# Antibody substitutions against an IS3/IS911 family transposase

The target was an IS3/IS911 family transposase: MPRSYDKNFKAMIVNLIVNEKHSTIATANQFDIPLKTLEKWITAYNKDHNVFDEDYLSKEQQIIELKKRNSKLEKDNEILKKTITLLAKKE

The starting Fv, numbered sequentially along each chain, was: VH: QVQLQQSGAELVKPGASVKLSCKASGYTSTSSYSHWVKQRPGQGLEWIGEIDTSDGITNYNQIFEGKATLTVDKSSTTAYLQLSSLTSEDSAVYYCARDYDYSGYLAYWGQGTSVTVSS VL: DIVMTQSPSSLTVTAGEKVTMTCKSSQSLLSSYDNINYLTWYQQIPGQPPKLLIYWASNRYSGVPDRFTGSGSGTDFTLTISSVQAEDLAVYYCQNSKGDTDTFGVGTKLELK

The two are predicted to dock like this:
Amino acid sequence: MPRSYDKNFKAMIVNLIVNEKHSTIATANQFDIPLKTLEKWITAYNKDHNVFDEDYLSKEQQIIELKKRNSKLEKDNEILKKTITLLAKKE
Amino acid sequence: QVQLQQSGAELVKPGASVKLSCKASGYTSTSSYSHWVKQRPGQGLEWIGEIDTSDGITNYNQIFEGKATLTVDKSSTTAYLQLSSLTSEDSAVYYCARDYDYSGYLAYWGQGTSVTVSS
Amino acid sequence: DIVMTQSPSSLTVTAGEKVTMTCKSSQSLLSSYDNINYLTWYQQIPGQPPKLLIYWASNRYSGVPDRFTGSGSGTDFTLTISSVQAEDLAVYYCQNSKGDTDTFGVGTKLELK
Repeated sequence: MPRSYDKNFKAMIVNLIVNEKHSTIATANQFDIPLKTLEKWITAYNKDHNVFDEDYLSKEQQIIELKKRNSKLEKDNEILKKTITLLAKKE
Repeated sequence: QVQLQQSGAELVKPGASVKLSCKASGYTSTSSYSHWVKQRPGQGLEWIGEIDTSDGITNYNQIFEGKATLTVDKSSTTAYLQLSSLTSEDSAVYYCARDYDYSGYLAYWGQGTSVTVSS
Repeated sequence: DIVMTQSPSSLTVTAGEKVTMTCKSSQSLLSSYDNINYLTWYQQIPGQPPKLLIYWASNRYSGVPDRFTGSGSGTDFTLTISSVQAEDLAVYYCQNSKGDTDTFGVGTKLELK
């Protein structure tokens, strides 16, 4: 039966290793996690401690969100420039 | 019995972006990593990176950071590879592949998608 | 990154001959945790995607003929084809899956005379 791990389980396991200083190898063996897979979770956690939160946005999804915000800001800036031009012409 | 169906060939201009897809069917949701591999004409295999289909967490080959973006859509069992700022060096066949049960070996391969960047 | 070095770059042989090709890694692929060598061999027939032949250095994948044998451990690995057949004409790649980057060798091309 192929293995499956949810975010809460990954977070608990990483906490045992990073915060409670349990052995990575011993933890992998105890919980039937391939060692390389567990090392990937630790690496991801060390890059962003929120990585296993339920509402986490990946770096790629954060970039998508920021691009949307930037596009909106550029559009708003264009509107403001046009408004300033119109106000200057009233003189 | 997992089958990986990749999107069709792409002809694109330099500087553009392209998004390739890889839909999984059959023995579903048991592989947790979707991988992407590049092969230029007459050349070898080059690992681009992997994405955990369960949470979208990625790991990239350093040389593809900034070039490649991996995403997944869990509802459609589809993995995506986006390539940005295309150059002639990006002209290649791109394969998706999946491991079995976190095994580290790529048991399942798509048919490949050809990307041609015309100058 | 773990560098994978394959040799020879090409082989030209007669049908029925025994063929041996090697793959060397810059670091040990043997995990002391599970005693697995994270080394995989793939076959790629021209115009086709790669196909899995041998996983974990020595295990034949389902449907792979008995003439293919993987051996070796640590940093030195060998793929042997005991009696080459016409359908074995391909490029053979080794792959590391122990390192942070899953690196491939450059391949060994097998041709018939």

None of these antibodies was made or assayed; all structures and binding outcomes were computed.

## The VH loops and the target's basic residues

The first mutant combined VH Y33N and I57K. The tyrosine had rested against target K40, the isoleucine against target V51 and F52. The predicted effect on binding was detrimental, and the starting design remained the incumbent. No reliable pose emerged, but both substitutions plausibly sacrificed nonpolar packing.

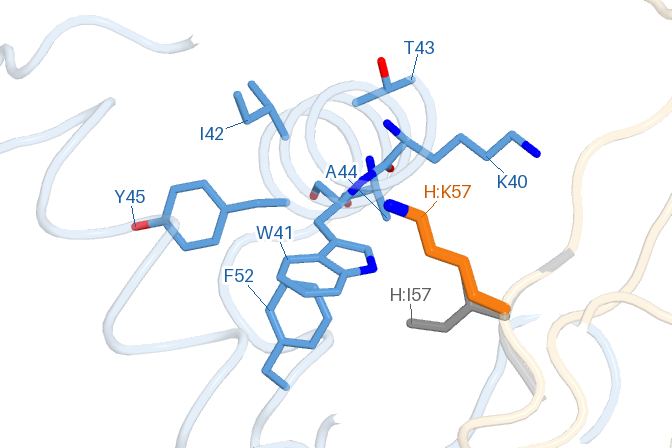
VH I57K overlaid on the earlier pose near target K40, A44 and F52, with the old side chain gray, the new one orange and target residues blue. Dashes in these pictures mark polar contacts in a single prediction; the description keeps to bonds found in a majority of the models.

VH T30W and D101Y replaced neighbors of target P2; the aspartate had also held target R3 through a salt bridge and backbone hydrogen bonds. Relative to the incumbent, this mutant was predicted to bind far worse. It could not be placed confidently, though lost charge pairing or added bulk could have been responsible.

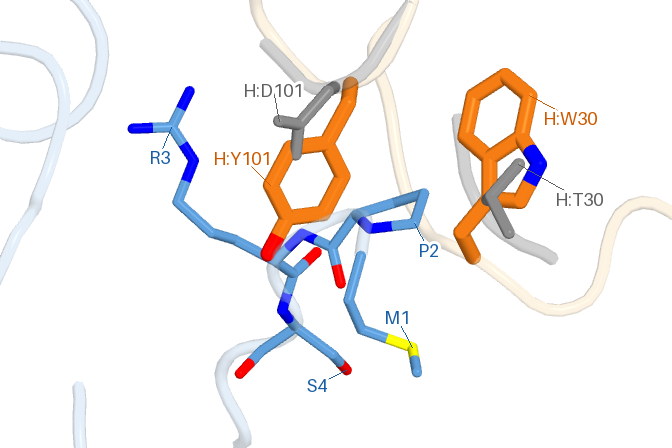
VH D101Y and T30W overlaid on the earlier pose beside target P2 and R3.

VH S34M, H35W and D99E changed residues with no steady hold on the target. The modelled interface was worse than the incumbent's. Its geometry was uncertain, and the contacts offered no explanation.

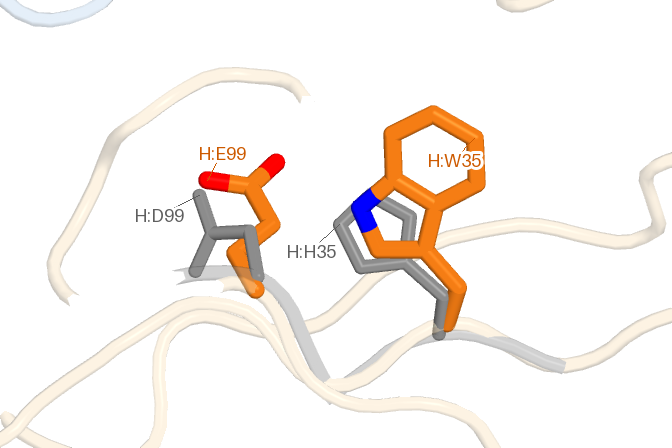
VH D99E and H35W overlaid on the earlier pose, with no target residue near enough to draw.

Next came VH D52T and S54R with VL Y33T. VH D52 had paired with target K10, VH S54 had grazed target Y5 and K10, and VL Y33 had lain against target I25, A28, N29 and L35, hydrogen-bonding to nearby backbone. Predicted binding was much weaker. There was no dependable pose, but removing an acid and adding an arginine beside a lysine was probably unfavorable.

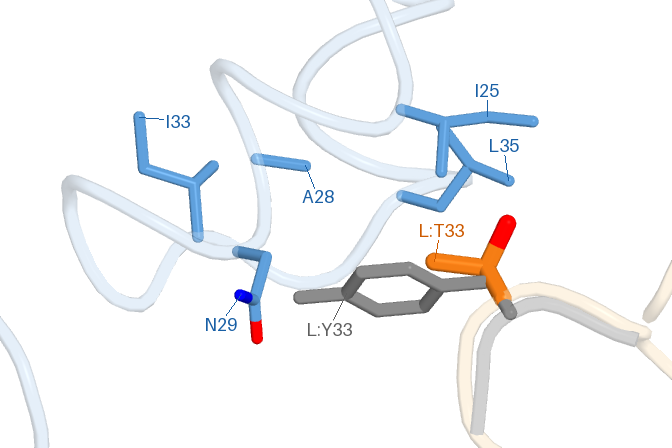
VL Y33T overlaid on the earlier pose among target I25, A28, N29 and L35.

VH S54N and D99E revisited that grazing serine and an aspartate without a steady partner. The computed effect was favorable, and this mutant became the incumbent. VH N54 hydrogen-bonded to target S4 and the backbone of target Y5, while VH E99 formed a salt bridge with target K40, presumably helped by its extra methylene. Either could have supplied the gain. Elsewhere, VH Y33 gained a hydrogen bond to target W41, while VH Y100 and Y102 lost some packing.

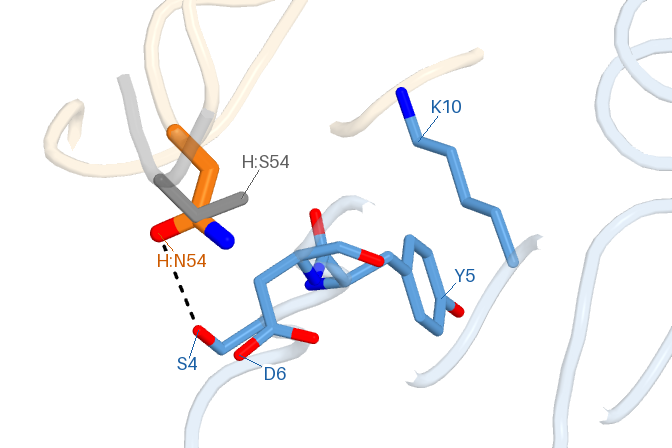
VH S54N beside target S4, Y5, D6 and K10.

## CDR-H2 and the surrounding loops

VH D55E and Y102S were combined with VL Y38E. VH D55 had contacted target D6 and K7 and paired with target K10; VH Y102 had met target Y5 and T37, and VL Y38 target K36. Against the new incumbent, the mutant was expected to bind far worse. Its placement was unresolved, but losing both aromatic rings was a plausible cause.

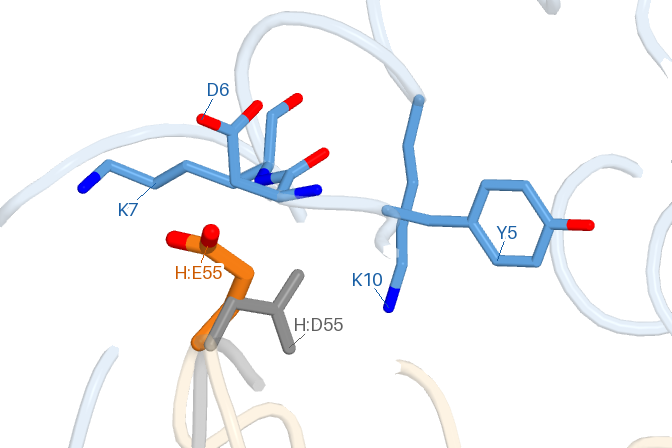
VH D55E overlaid on the earlier pose near target D6, K7 and K10.

VH Y33N, N54D and D101K altered the partners of target K40 and W41, target S4 and Y5, and target R3, respectively. The predicted interface was poorer than the incumbent's. No new contacts could be trusted, although a lysine facing target R3 would be expected to turn attraction into repulsion.

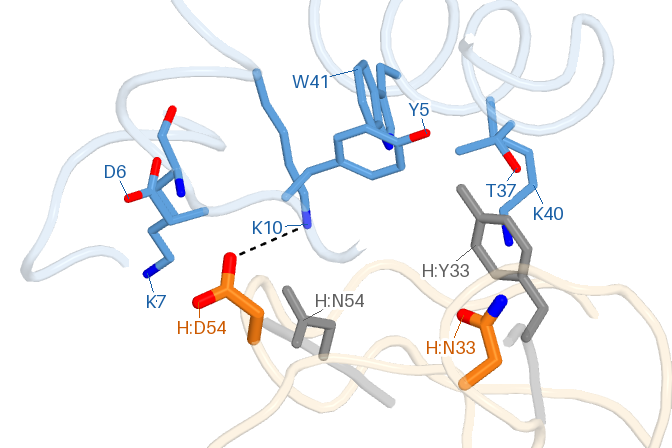
VH N54D and Y33N with target Y5, K10, K40 and W41.

VH N54S restored the serine where asparagine had bonded to target S4 and Y5, and VL K98G changed a residue whose backbone had bonded to target K36. The mutant was modelled as binding less strongly. It had no convincing pose. Because VH E99 was still present, the result hinted that the asparagine mattered, but the glycine could also have loosened CDR-L3.

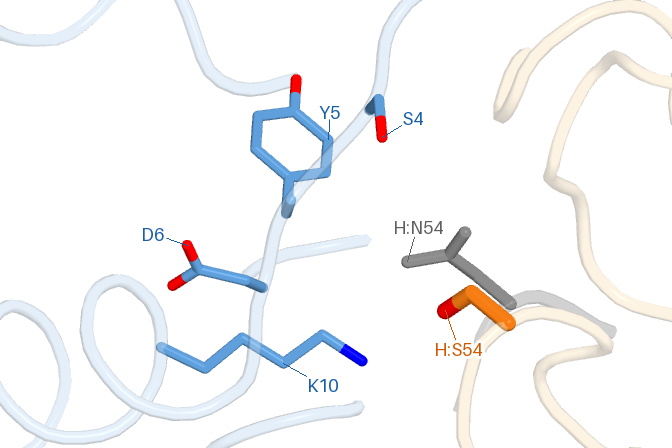
VH N54S beside target S4, Y5, D6 and K10.

VH E50R replaced a salt-bridge partner of target K40, alongside VL S31V at a position without steady contact. The predicted effect was strongly detrimental. The complex was poorly defined, and charge reversal beside the lysine seemed the likelier cause.

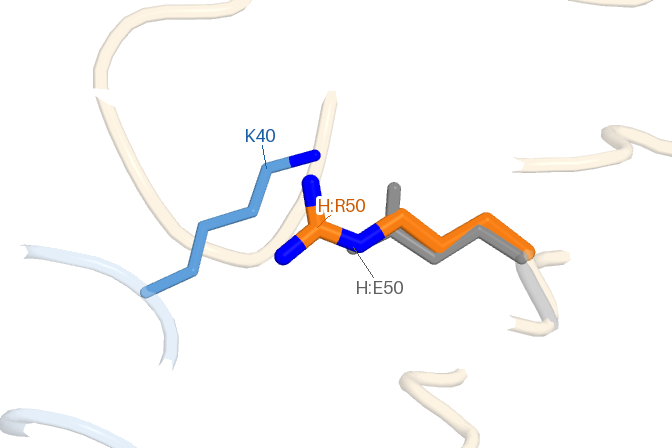
VH E50R overlaid on the earlier pose next to target K40.

VH I57D and N59D came with VL D34I. VH I57 had covered target V51 and F52, whereas VH N59 and VL D34 had only brushed target K47 and L35, respectively. Relative to the incumbent, predicted binding was worse. The antibody sat differently, with VH D57 disengaged, VH D59 skimming target K36 and VL I34 against target F9. As with lysine earlier, a charge at VH 57 probably suited the hydrophobic patch poorly.

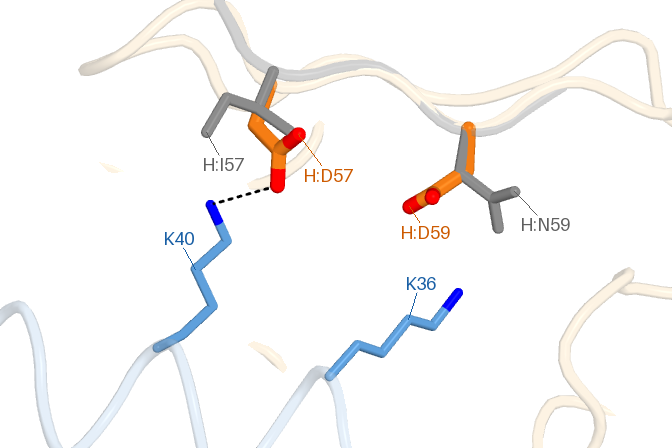
VH I57D and N59D near target K36 and K40, with the old binder overlaid on the new pose.

## The VL loops and CDR-H3

VH S29V, at a position with no stable contact, accompanied VL S97L and K98D, where both backbones had hydrogen-bonded to target K36. The modelled interface was better, making this the incumbent. VH V29 stayed out of contact, VL L97 kept its backbone bond, and VL D98 lay near the like-charged target E39.

Those local contacts hardly explained the gain, which may have come from adjustments elsewhere. VH I57 reached target K7, VH N59 bonded to the backbone of target K40, and VH E65 paired with target K47, although VH Y33, N54 and D55 lost some hydrogen bonding.

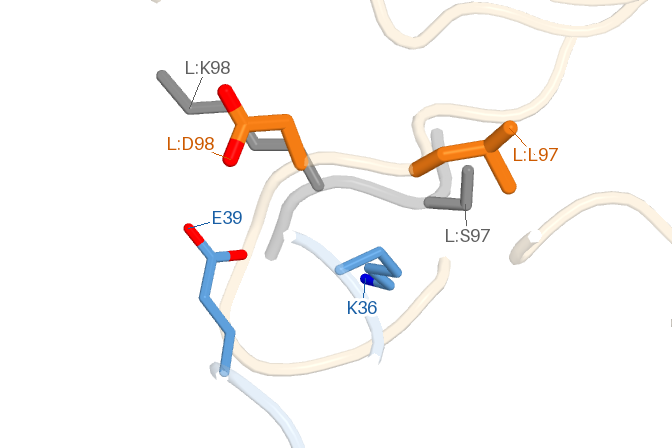
VL K98D and S97L near target K36 and E39, with the old binder overlaid on the new pose.

VH D101S and Y102I were joined by VL Y33R. The aspartate had engaged target P2 and R3, the VH tyrosine target R3, Y5 and T37, and the VL tyrosine now only target I25. The mutant was predicted to bind far less strongly. No firm pose was found; CDR-H3 had probably lost its grip on the target's N-terminal segment.

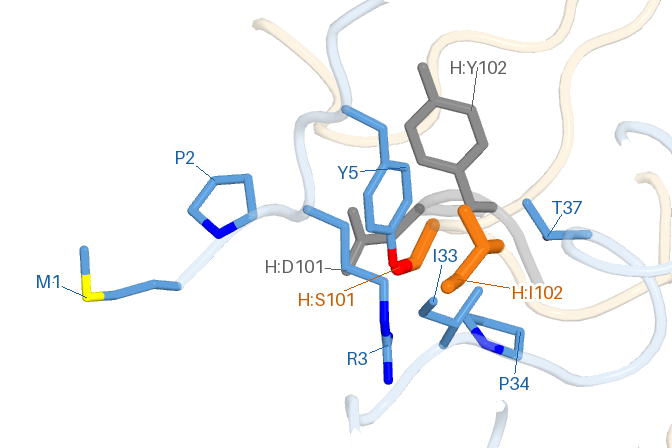
VH Y102I and D101S overlaid on the earlier pose near target P2, R3, Y5 and T37.

VH G104L with VL G99Y and D102E surrounded target K36, which the old residues had met through a light touch, a backbone hydrogen bond and a salt bridge, respectively. The computed effect was severely detrimental. VH L104 leaned on target K36, VL Y99 lay against target E39, and VL E102 paired with target K40. VH T71 gained packing, but VH I57, N59 and Y102 lost contacts. Trading polar partners of target K36 for bulk may have been costly.

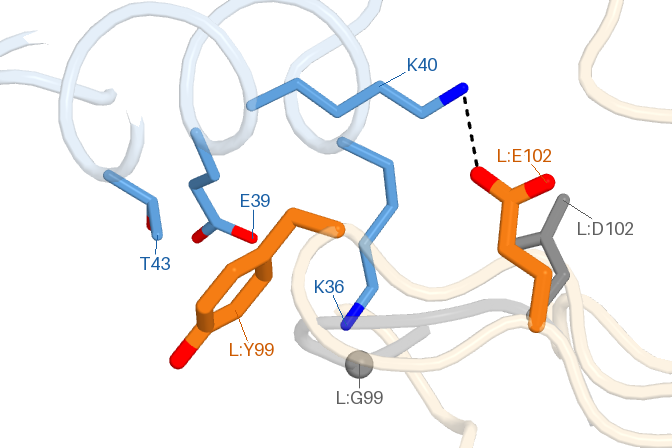
VL G99Y and D102E near target K36, E39 and K40, with the old binder overlaid on the new pose.

VH S31Y, D55E and D101W replaced a serine grazing target R3, the aspartate at target K7 and K10, and the aspartate holding target R3. Compared with the incumbent, the mutant was expected to bind much worse. It lacked a credible pose, but the result again suggested that target R3 favored an acidic partner.

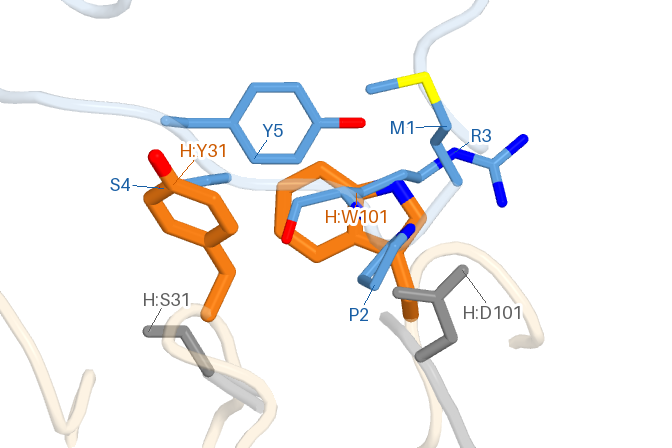
VH D101W and S31Y overlaid on the earlier pose beside target P2, R3 and S4.

VH H35W was tried with VL S32K and Y33S. The histidine had scarcely reached target K40, the serine had no steady partner, and the tyrosine had rested on target I25. The predicted interface improved, and all three substitutions were carried forward. VH W35 remained marginal, VL K32 stayed free, and VL S33 still met target I25.

Framework residue VH T71 gained packing against target E60, Q61 and I64, but it had also done so in the mutant containing VH G104L, so the contacts left the gain unexplained. With VH W35 and E99 now both accepted, their earlier setback pointed to VH S34M or the different background.

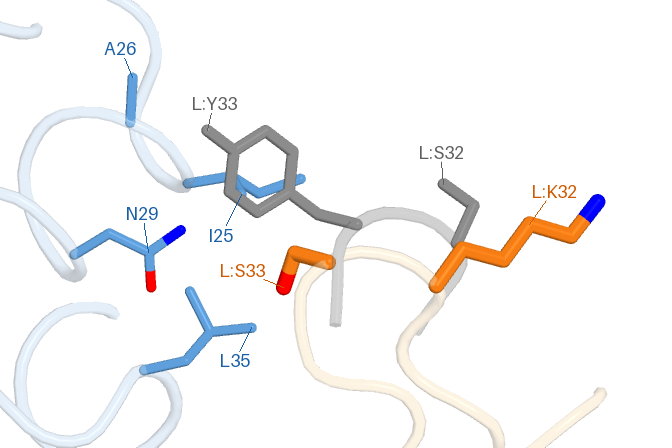
VL Y33S and S32K near target I25, A26, N29 and L35.

## CDR-H3 and the target's N-terminal segment

VH Y33L and Y102F changed the tyrosine on target K40 and the one on target R3, Y5 and T37. Modelled binding was far weaker than the incumbent's. The pose changed, putting VH L33 against target R3 and S4, and VH F102 against target S4, Y5 and D6. The first tyrosine's ring or the second's hydroxyl may have helped set the original orientation.

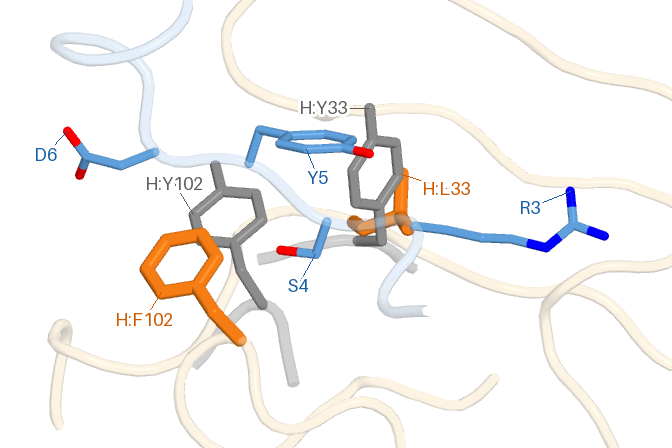
VH Y102F and Y33L near target R3, S4, Y5 and D6, with the old binder overlaid on the new pose.

VH D52E and D101G altered the salt-bridge partners of target K10 and R3, while VL D34K changed a glancing contact with target L35. The predicted effect was highly unfavorable. No pose was secure, but glycine would have removed the carboxylate facing target R3 and may have made the loop more flexible.

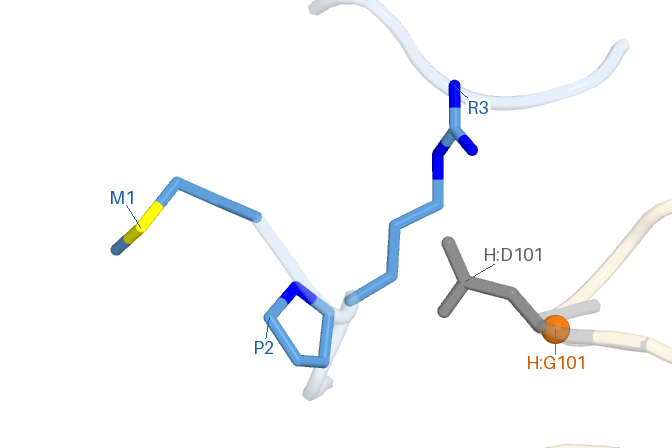
VH D101G overlaid on the earlier pose beside target M1, P2 and R3.

VH Y102R and VL D34S replaced the ring among target R3, Y5 and T37 and the aspartate near target L35. Relative to the incumbent, the mutant was predicted to bind far worse. Its contacts could not be assigned, though arginine probably sacrificed aromatic packing while bringing positive charge toward target R3.

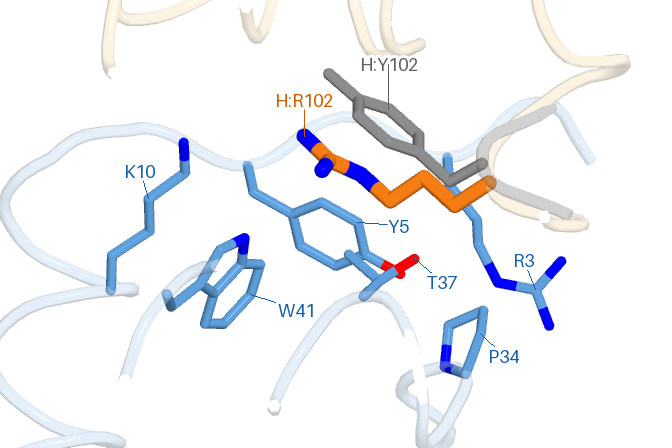
VH Y102R overlaid on the earlier pose near target R3, Y5, T37 and W41.

## The whole interface

The best design carried VH S29V, H35W, S54N and D99E with VL S32K, Y33S, S97L and K98D. Its interface was confidently modelled, and it was predicted to bind far better than the start.

Its sequence was: VH: QVQLQQSGAELVKPGASVKLSCKASGYTVTSSYSWWVKQRPGQGLEWIGEIDTNDGITNYNQIFEGKATLTVDKSSTTAYLQLSSLTSEDSAVYYCAREYDYSGYLAYWGQGTSVTVSS VL: DIVMTQSPSSLTVTAGEKVTMTCKSSQSLLSKSDNINYLTWYQQIPGQPPKLLIYWASNRYSGVPDRFTGSGSGTDFTLTISSVQAEDLAVYYCQNLDGDTDTFGVGTKLELK

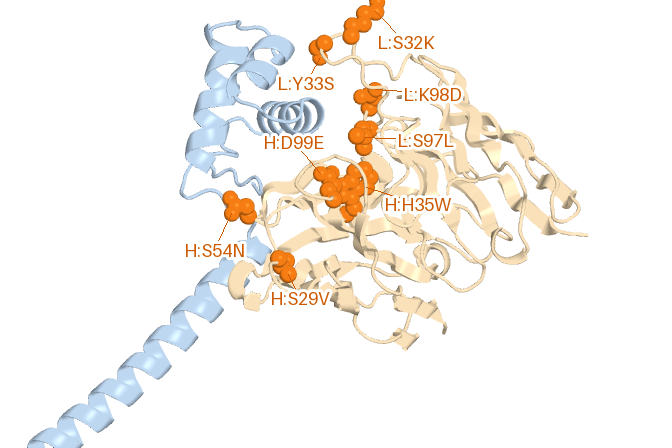
The final complex, with the target pale blue, the binder pale orange and side chains that differ from the start as orange spheres.

The predictions favored acids facing the target's basic residues: VH D101 at target R3, VH D52 and D55 at target K10, VH E50 and E99 at target K40, and VH E65 at target K47. In the final model, VL D98 also paired with target K36, despite the nearby target E39.

Around these charges, they favored tyrosines at VH 33, VH 102 and VL 38, a hydrophobic VH 57 against target V51 and F52, and asparagine at VH 54 for the backbone of target Y5. The VH framework lay along the target helix from E60 to K68, and a small serine sufficed at VL 33.

Because substitutions came in groups, these individual preferences remained inferences. The predictions argued most consistently against replacing VH D101 or Y102, and also against charging VH 57, putting arginine beside target K10 or K40, or crowding target K36. A longer acid was accepted at VH 99, where it reached a new partner, but every mutant that lengthened an already paired aspartate was predicted to bind far worse.